Biochemist: The target is a PilZ domain-containing protein from Methylobacterium: MDNQRNARRVSVNLNGRISVAGHPAIPCVVHDMSRWGVRLRLVGTDRVPSAFTLTIDATDKVIGCETVWKNADEIGALTDLME

The starting nanobody, numbered sequentially along its chain, is: QVQLQESGGGLVQPGGSLRLSCAASGFTFSSYFMYWVRQAPEKGLEWVSTILTSGREKYYKDSVKGRFTVSRDNAKNTLYLQMNSLKPEDAAQYYCATSEPYSVDFDYRGQGTQVTVSS

A model of the two together, with the target as the first chain:
Amino acid sequence: MDNQRNARRVSVNLNGRISVAGHPAIPCVVHDMSRWGVRLRLVGTDRVPSAFTLTIDATDKVIGCETVWKNADEIGALTDLME
Amino acid sequence: QVQLQESGGGLVQPGGSLRLSCAASGFTFSSYFMYWVRQAPEKGLEWVSTILTSGREKYYKDSVKGRFTVSRDNAKNTLYLQMNSLKPEDAAQYYCATSEPYSVDFDYRGQGTQVTVSS
């Protein structure tokens, strides 16, 4: 019975890749994860569209994402795991 | 402790407008990203809008872009959502949300305010 909301925002540091149509996949790190979304770190965010696909390298799990904020080196995104 | 209280919901006709407010306390409001999310009956929680700390950077779900405007008044610890051209599909319980630290997380929400669009 884990009711700790702080525990759900765990630093996970999983390697992943972002799929962008017409370009090579962009490597990223999944920095934090919650039941709602992810915080991604990557080199340059300008080419990442508002809707994108994240693949977790270790498992090849494919996750649909929707950007809810971004800056120069990070993206906050919703994941379709919460629907 | 973090407290969020939404208000301003009500019943409107399609094409109508409402302005939602979210009163915040118990944290340094100006240092946090704020979110609007909504939940219709028998549906999951849906993200609507994000506003960053300064209030200048704003993000919207595509289905509401151009109709909804998020804003914040950091001096009054208040978040707003101006909803114009309301459609039946906008009917939902609306919540303001934040997270600690700045992750994508909606677990801190108020009790919500109901928006009903009559048809």

Structural biologist: All the structures and outcomes here are computed predictions, untested by experiment.

Biochemist: What does F33Y+P101Y do to the nanobody?

Structural biologist: F33 in CDR1 rests against target W69, while P101 in CDR3 has no steady partner. The pair is predicted to improve binding and becomes the running best. Y33 keeps the W69 contact; Y101 meets target R9 and hydrogen-bonds through its backbone to target R39. Replacing proline frees a backbone NH, which may help, though this variant cannot separate the mutations.

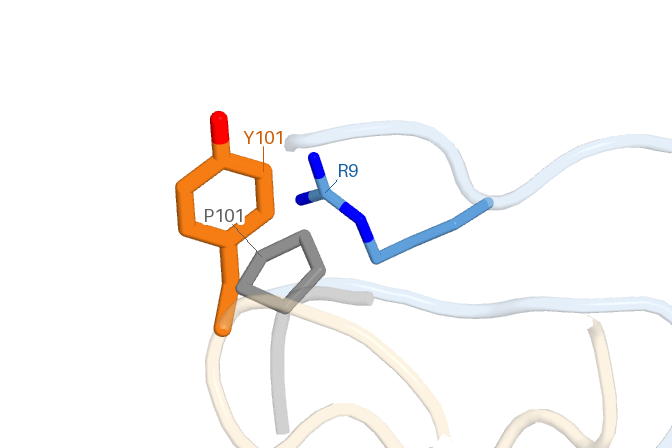
P101Y beside target R9, with the old side chain gray, the new one orange and target residues blue. Here and below, any dashes link polar atoms that lie close in one sampled model; only those that persist from model to model count as bonds in the text.

Biochemist: What about F106Y?

Structural biologist: F106 in CDR3 lies against target W36 and L78. The mutation is predicted to destabilize the complex severely, leaving no reliable binding arrangement. This hydrophobic patch probably cannot satisfy the added hydroxyl.

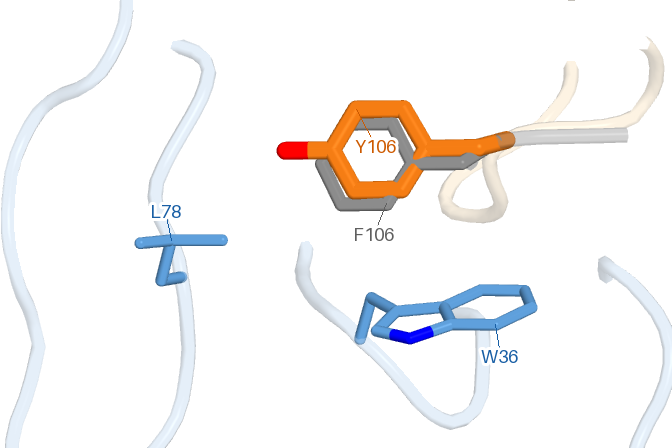
F106Y overlaid on the earlier design's pose, with target W36 and L78.

Biochemist: And L52G+Y101P?

Structural biologist: L52 in CDR2 touches target W69, and Y101 contacts target R9 and R39. The pair is predicted to impair binding. Glycine loses its contact, proline only grazes R39, and binder Y35 loses a hydrogen bond to W69. New contacts, including a salt bridge from binder E100 to R9, apparently fail to compensate.

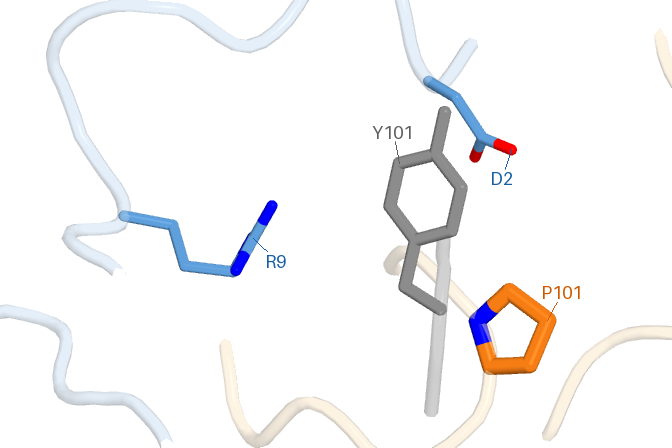
Y101P with target D2 and R9.

Biochemist: How does D105Y fare?

Structural biologist: D105 in CDR3 sits against target S34 and W36. Predicted binding is essentially unchanged, so the mutation is not kept. Tyrosine retains both contacts, reaches target R9 and hydrogen-bonds to the backbone of target N6, while binder W47 loses target E66. Extra contacts need not bring a gain.

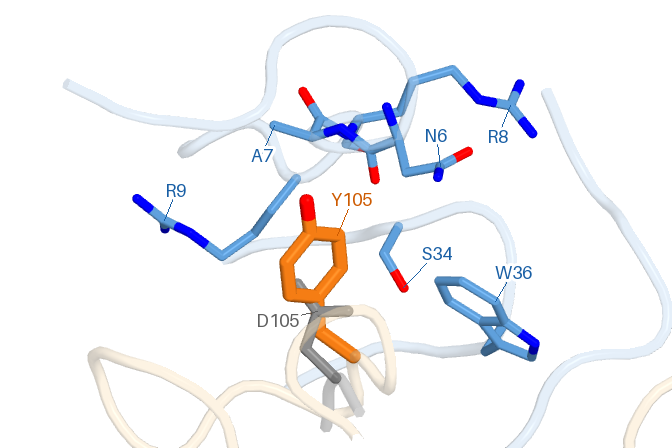
D105Y with target N6, R9, S34 and W36.

Biochemist: What if Y33F restores the phenylalanine?

Structural biologist: Y33 leans on target W69. The modelled complex is about equally stable, and the running best keeps Y33. Either ring makes that contact, which points to P101Y as the source of the earlier gain.

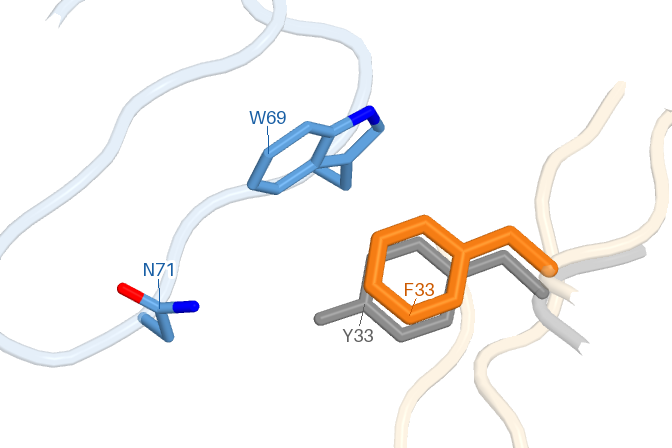
Y33F near target W69 and N71.

Biochemist: What comes of Y33D+S103R?

Structural biologist: Y33 contacts target W69, and S103 in CDR3 brushes target D32. Binding is predicted to be greatly impaired, with no dependable placement. Losing the ring or adding positive charge near the target's arginines could each be responsible.

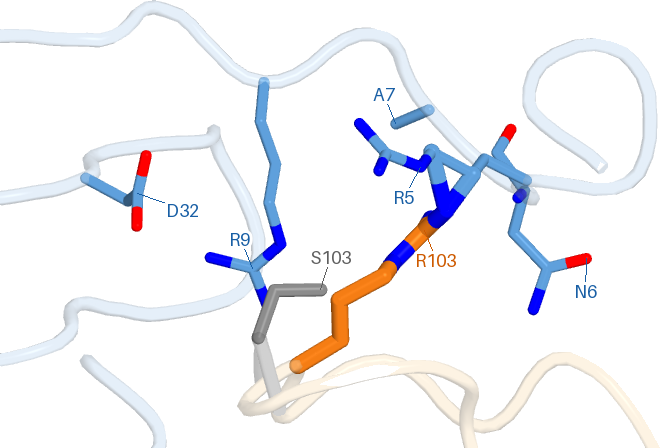
S103R with target R5, R9 and D32.

Biochemist: And T50V?

Structural biologist: T50 in CDR2 hydrogen-bonds to the backbone of target V68 and touches target W69. Strong destabilization is predicted, and the nanobody's position becomes uncertain. Valine has nearly threonine's shape but no hydroxyl, so the hydrogen bond probably matters.

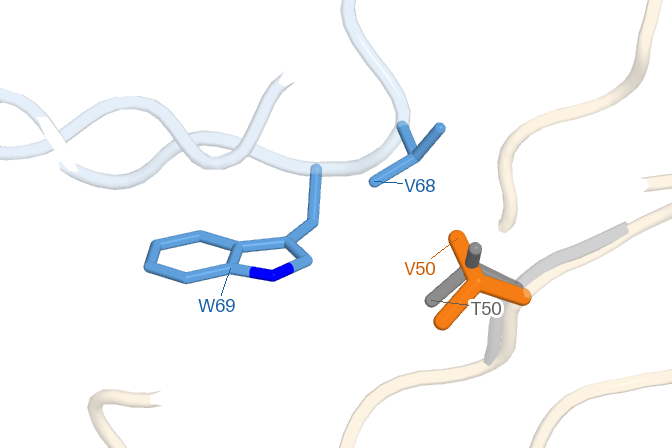
T50V overlaid on the earlier design's pose, with target V68 and W69.

Biochemist: What happens with Y102K+V104T?

Structural biologist: In CDR3, Y102 grazes target R39 and W69. V104 nestles against target G37, V68, G76 and A77, its backbone hydrogen-bonded to target S34. The pair is predicted to impair binding sharply. K102 contacts W69 and forms a salt bridge with target E74, but sits near the positive R39. T104 bonds to the backbone of target V38 and loses S34, G37 and A77. Charge repulsion and poorer packing are both plausible causes.

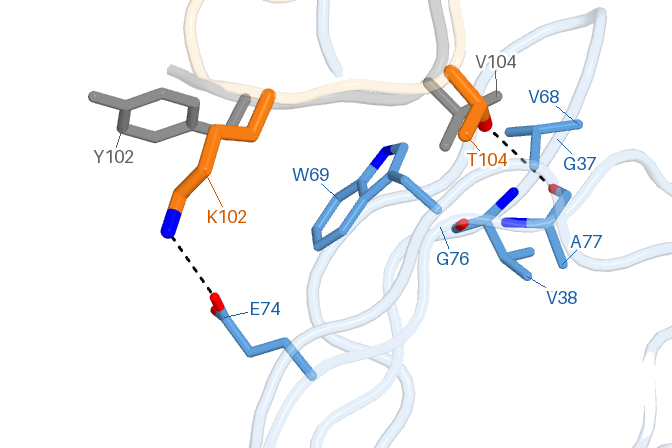
Y102K+V104T with target G37, V38, V68, W69, E74, G76 and A77.

Biochemist: How about Y59D+F106Y?

Structural biologist: Y59 in CDR2 covers target V68 and W69 and hydrogen-bonds to the backbone of target K70; F106 meets target W36 and L78. The complex is predicted to be heavily destabilized, with no trustworthy contacts. F106Y does that alone, so the effect of Y59D is unknown.

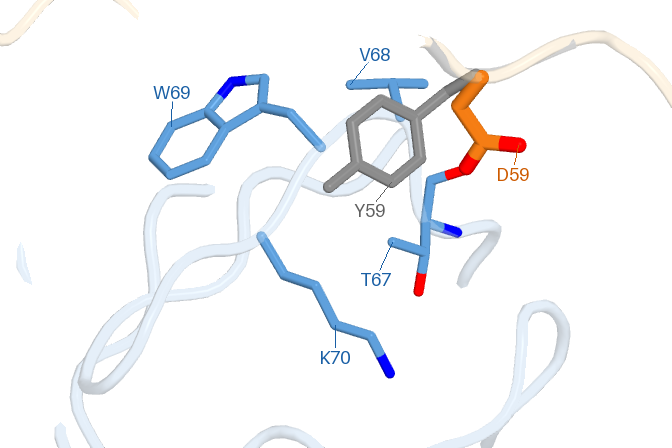
Y59D overlaid on the earlier design's pose, with target V68, W69 and K70.

Biochemist: And T50M+D105T?

Structural biologist: T50 engages target V68 and W69, and D105 touches target S34 and W36. Predicted binding is badly impaired, and no clear arrangement emerges. Methionine, like valine, lacks the hydroxyl, making T50M a suspect, although D105T may contribute.

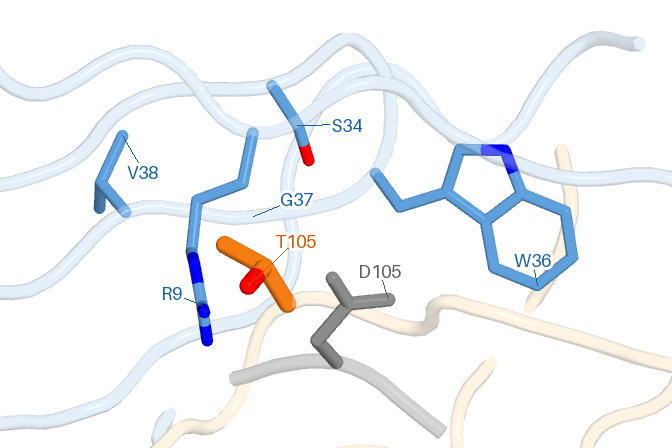
D105T with target R9, S34 and W36.

Biochemist: What does V104S do?

Structural biologist: V104 fills the space by target G37, V68, G76 and A77. Serine is predicted to destabilize the complex greatly, and the nanobody cannot be placed reliably. A small polar side chain probably leaves this nonpolar hollow underfilled.

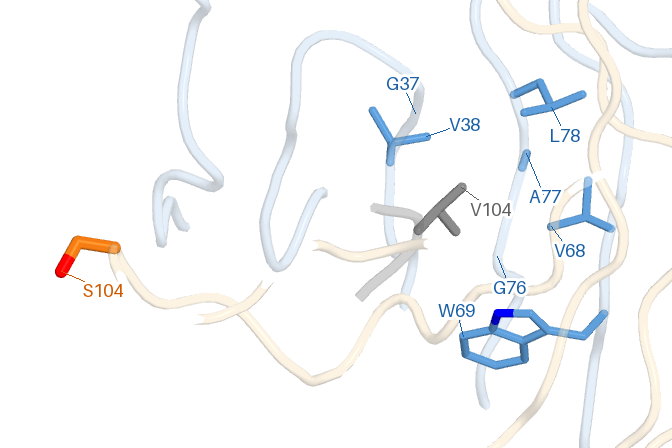
V104S overlaid on the earlier design's pose, with target G37, V68, G76 and A77.

Biochemist: What about Y101E+F106W?

Structural biologist: Y101 contacts target R9 and R39, and F106 target W36 and L78. Predicted stability hardly moves, and neither mutation is kept. E101 loses the R9 packing but retains the backbone bond to R39, while W106 keeps both partners. That suggests the backbone matters most at 101, and that tyrosine's problem at 106 is its hydroxyl more than its bulk.

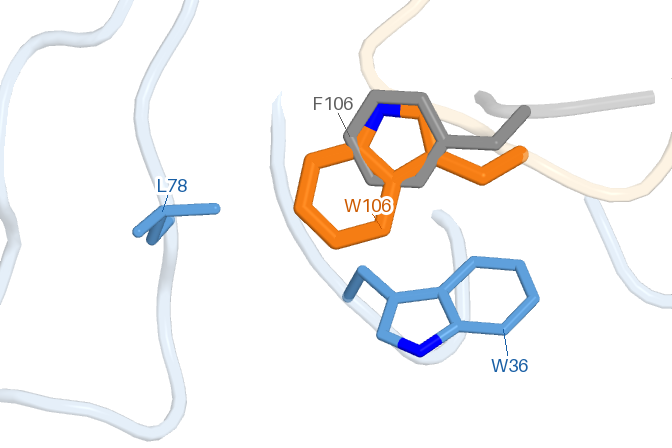
F106W against target W36 and L78.

Biochemist: And Y33W?

Structural biologist: Y33 rests on target W69. The prediction is severely impaired binding, without a well-defined arrangement. Since phenylalanine and tyrosine both fit, tryptophan is probably too large.

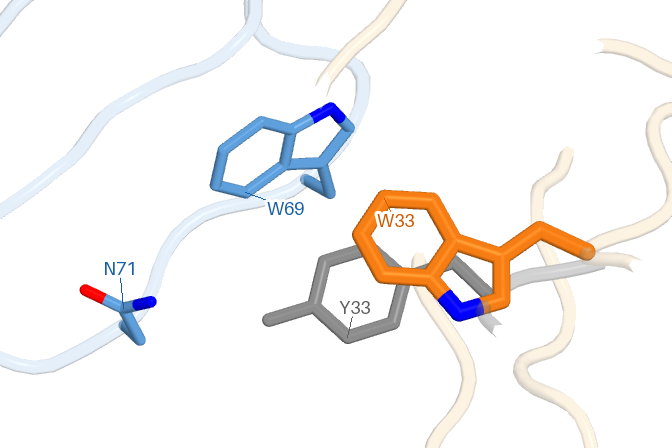
Y33W near target W69 and N71.

Biochemist: How does Y59I+D105Q turn out?

Structural biologist: Y59 contacts target V68, W69 and K70, and D105 target S34 and W36. Binding is predicted to stay about level, so the running best stands. I59 preserves the packing without the K70 hydrogen bond; Q105 keeps W36 and bonds to the backbone of target R9. The K70 bond may be dispensable, unless Q105 compensates.

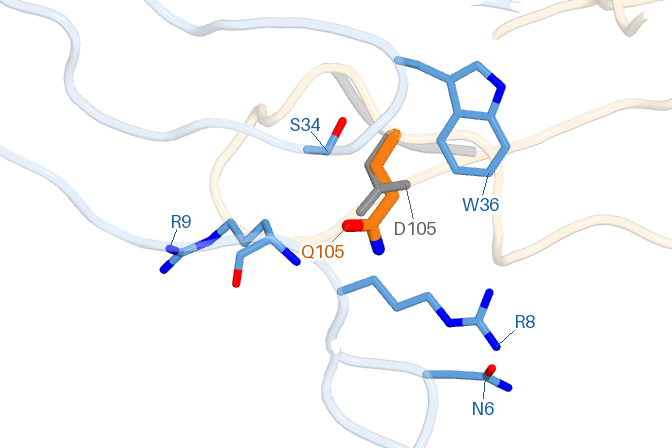
D105Q with target R9, S34 and W36.

Biochemist: What about Y33W+Y101I?

Structural biologist: Y33 touches target W69, and Y101 target R9 and R39. Together the mutations are predicted to destabilize the complex strongly, leaving its geometry uncertain. Y33W could account for that, so little can be said about isoleucine.

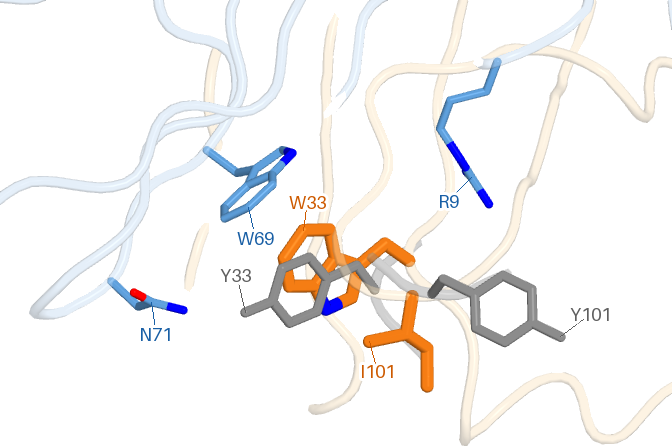
Y33W+Y101I with target R9, W69 and N71.

Biochemist: And S103Q+V104Q?

Structural biologist: S103 skims target D32, and V104 occupies the hollow beside target V68. Binding is predicted to be greatly impaired, with no convincing placement. A long polar side chain probably suits that hollow poorly, but S103Q cannot be excluded.

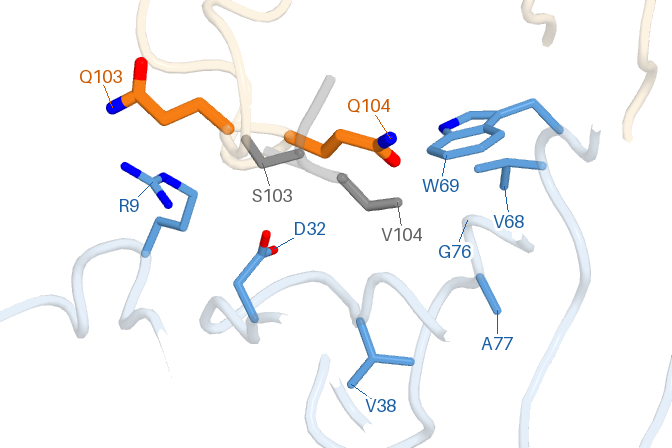
S103Q+V104Q overlaid on the earlier design's pose, with target R9, D32, V68, G76 and A77.

Biochemist: What does Y59F+Y102F give?

Structural biologist: Y59 engages target V68, W69 and K70, while Y102 lightly contacts target R39 and W69. A large destabilization is predicted, with no reliable interface. Both hydroxyls are gone, but the contacts do not explain the result, since the I59 variant tolerates losing the K70 bond.

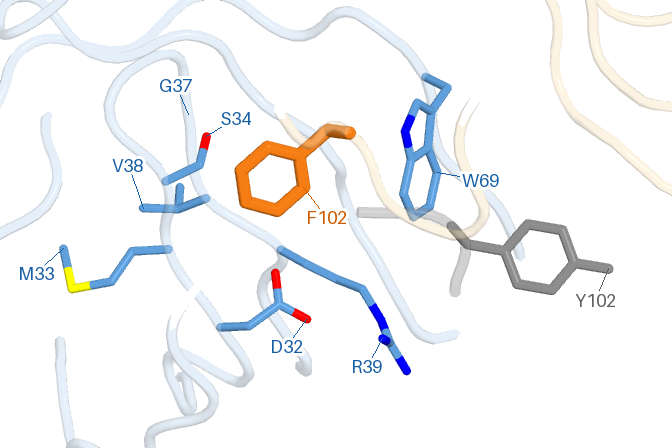
Y102F overlaid on the earlier design's pose, with target D32, S34, R39 and W69.

Biochemist: And Y102N?

Structural biologist: Y102 has only glancing contact with target R39 and W69. Asparagine is predicted to stabilize the complex and joins the running best. N102 settles against W69, and binder Y108 gains contact with target R5. The smaller, neutral side chain may let CDR3 sit more snugly.

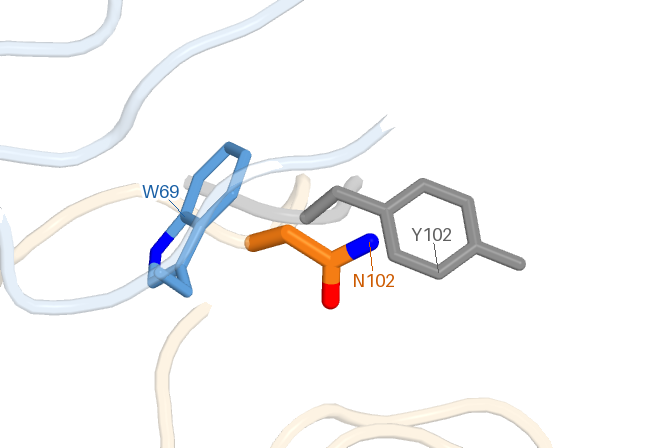
Y102N beside target W69.

Biochemist: Which design is best overall?

Structural biologist: F33Y+P101Y+Y102N is predicted to improve binding greatly over the start, with moderate confidence in its interface. Its sequence is: QVQLQESGGGLVQPGGSLRLSCAASGFTFSSYYMYWVRQAPEKGLEWVSTILTSGREKYYKDSVKGRFTVSRDNAKNTLYLQMNSLKPEDAAQYYCATSEYNSVDFDYRGQGTQVTVSS

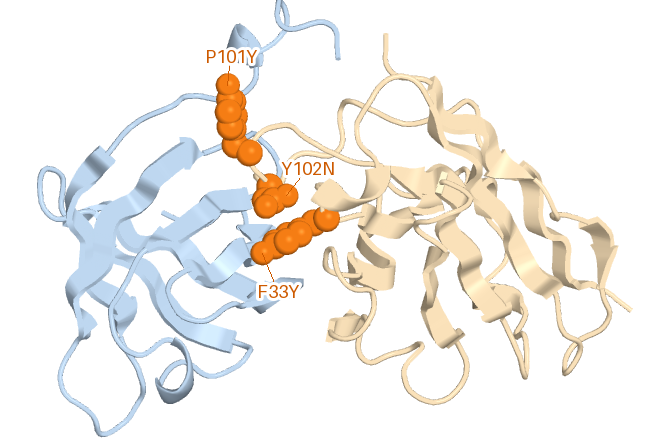
The final complex, with the target pale blue, the binder pale orange and side chains that differ from the start as orange spheres.

Biochemist: What does this target want from a binder?

Structural biologist: The predictions favor nonpolar packing on target W36, V68, W69 and L78, supported by backbone hydrogen bonds. On the binder, that means valine at 104, threonine with its hydroxyl at 50, phenylalanine or tyrosine at 33, and phenylalanine or perhaps tryptophan at 106. They also favor asparagine at 102 and a residue at 101 whose backbone can bond to target R39. Binder Y35, W47, L52 and Y59 add packing, and D107 forms salt bridges with target R8 and R35, though no variant isolates their contributions. Position 105 appears more permissive.

They disfavor polar replacements at 104, tyrosine at 106, tryptophan at 33, proline at 101 and losing the hydroxyl at 50.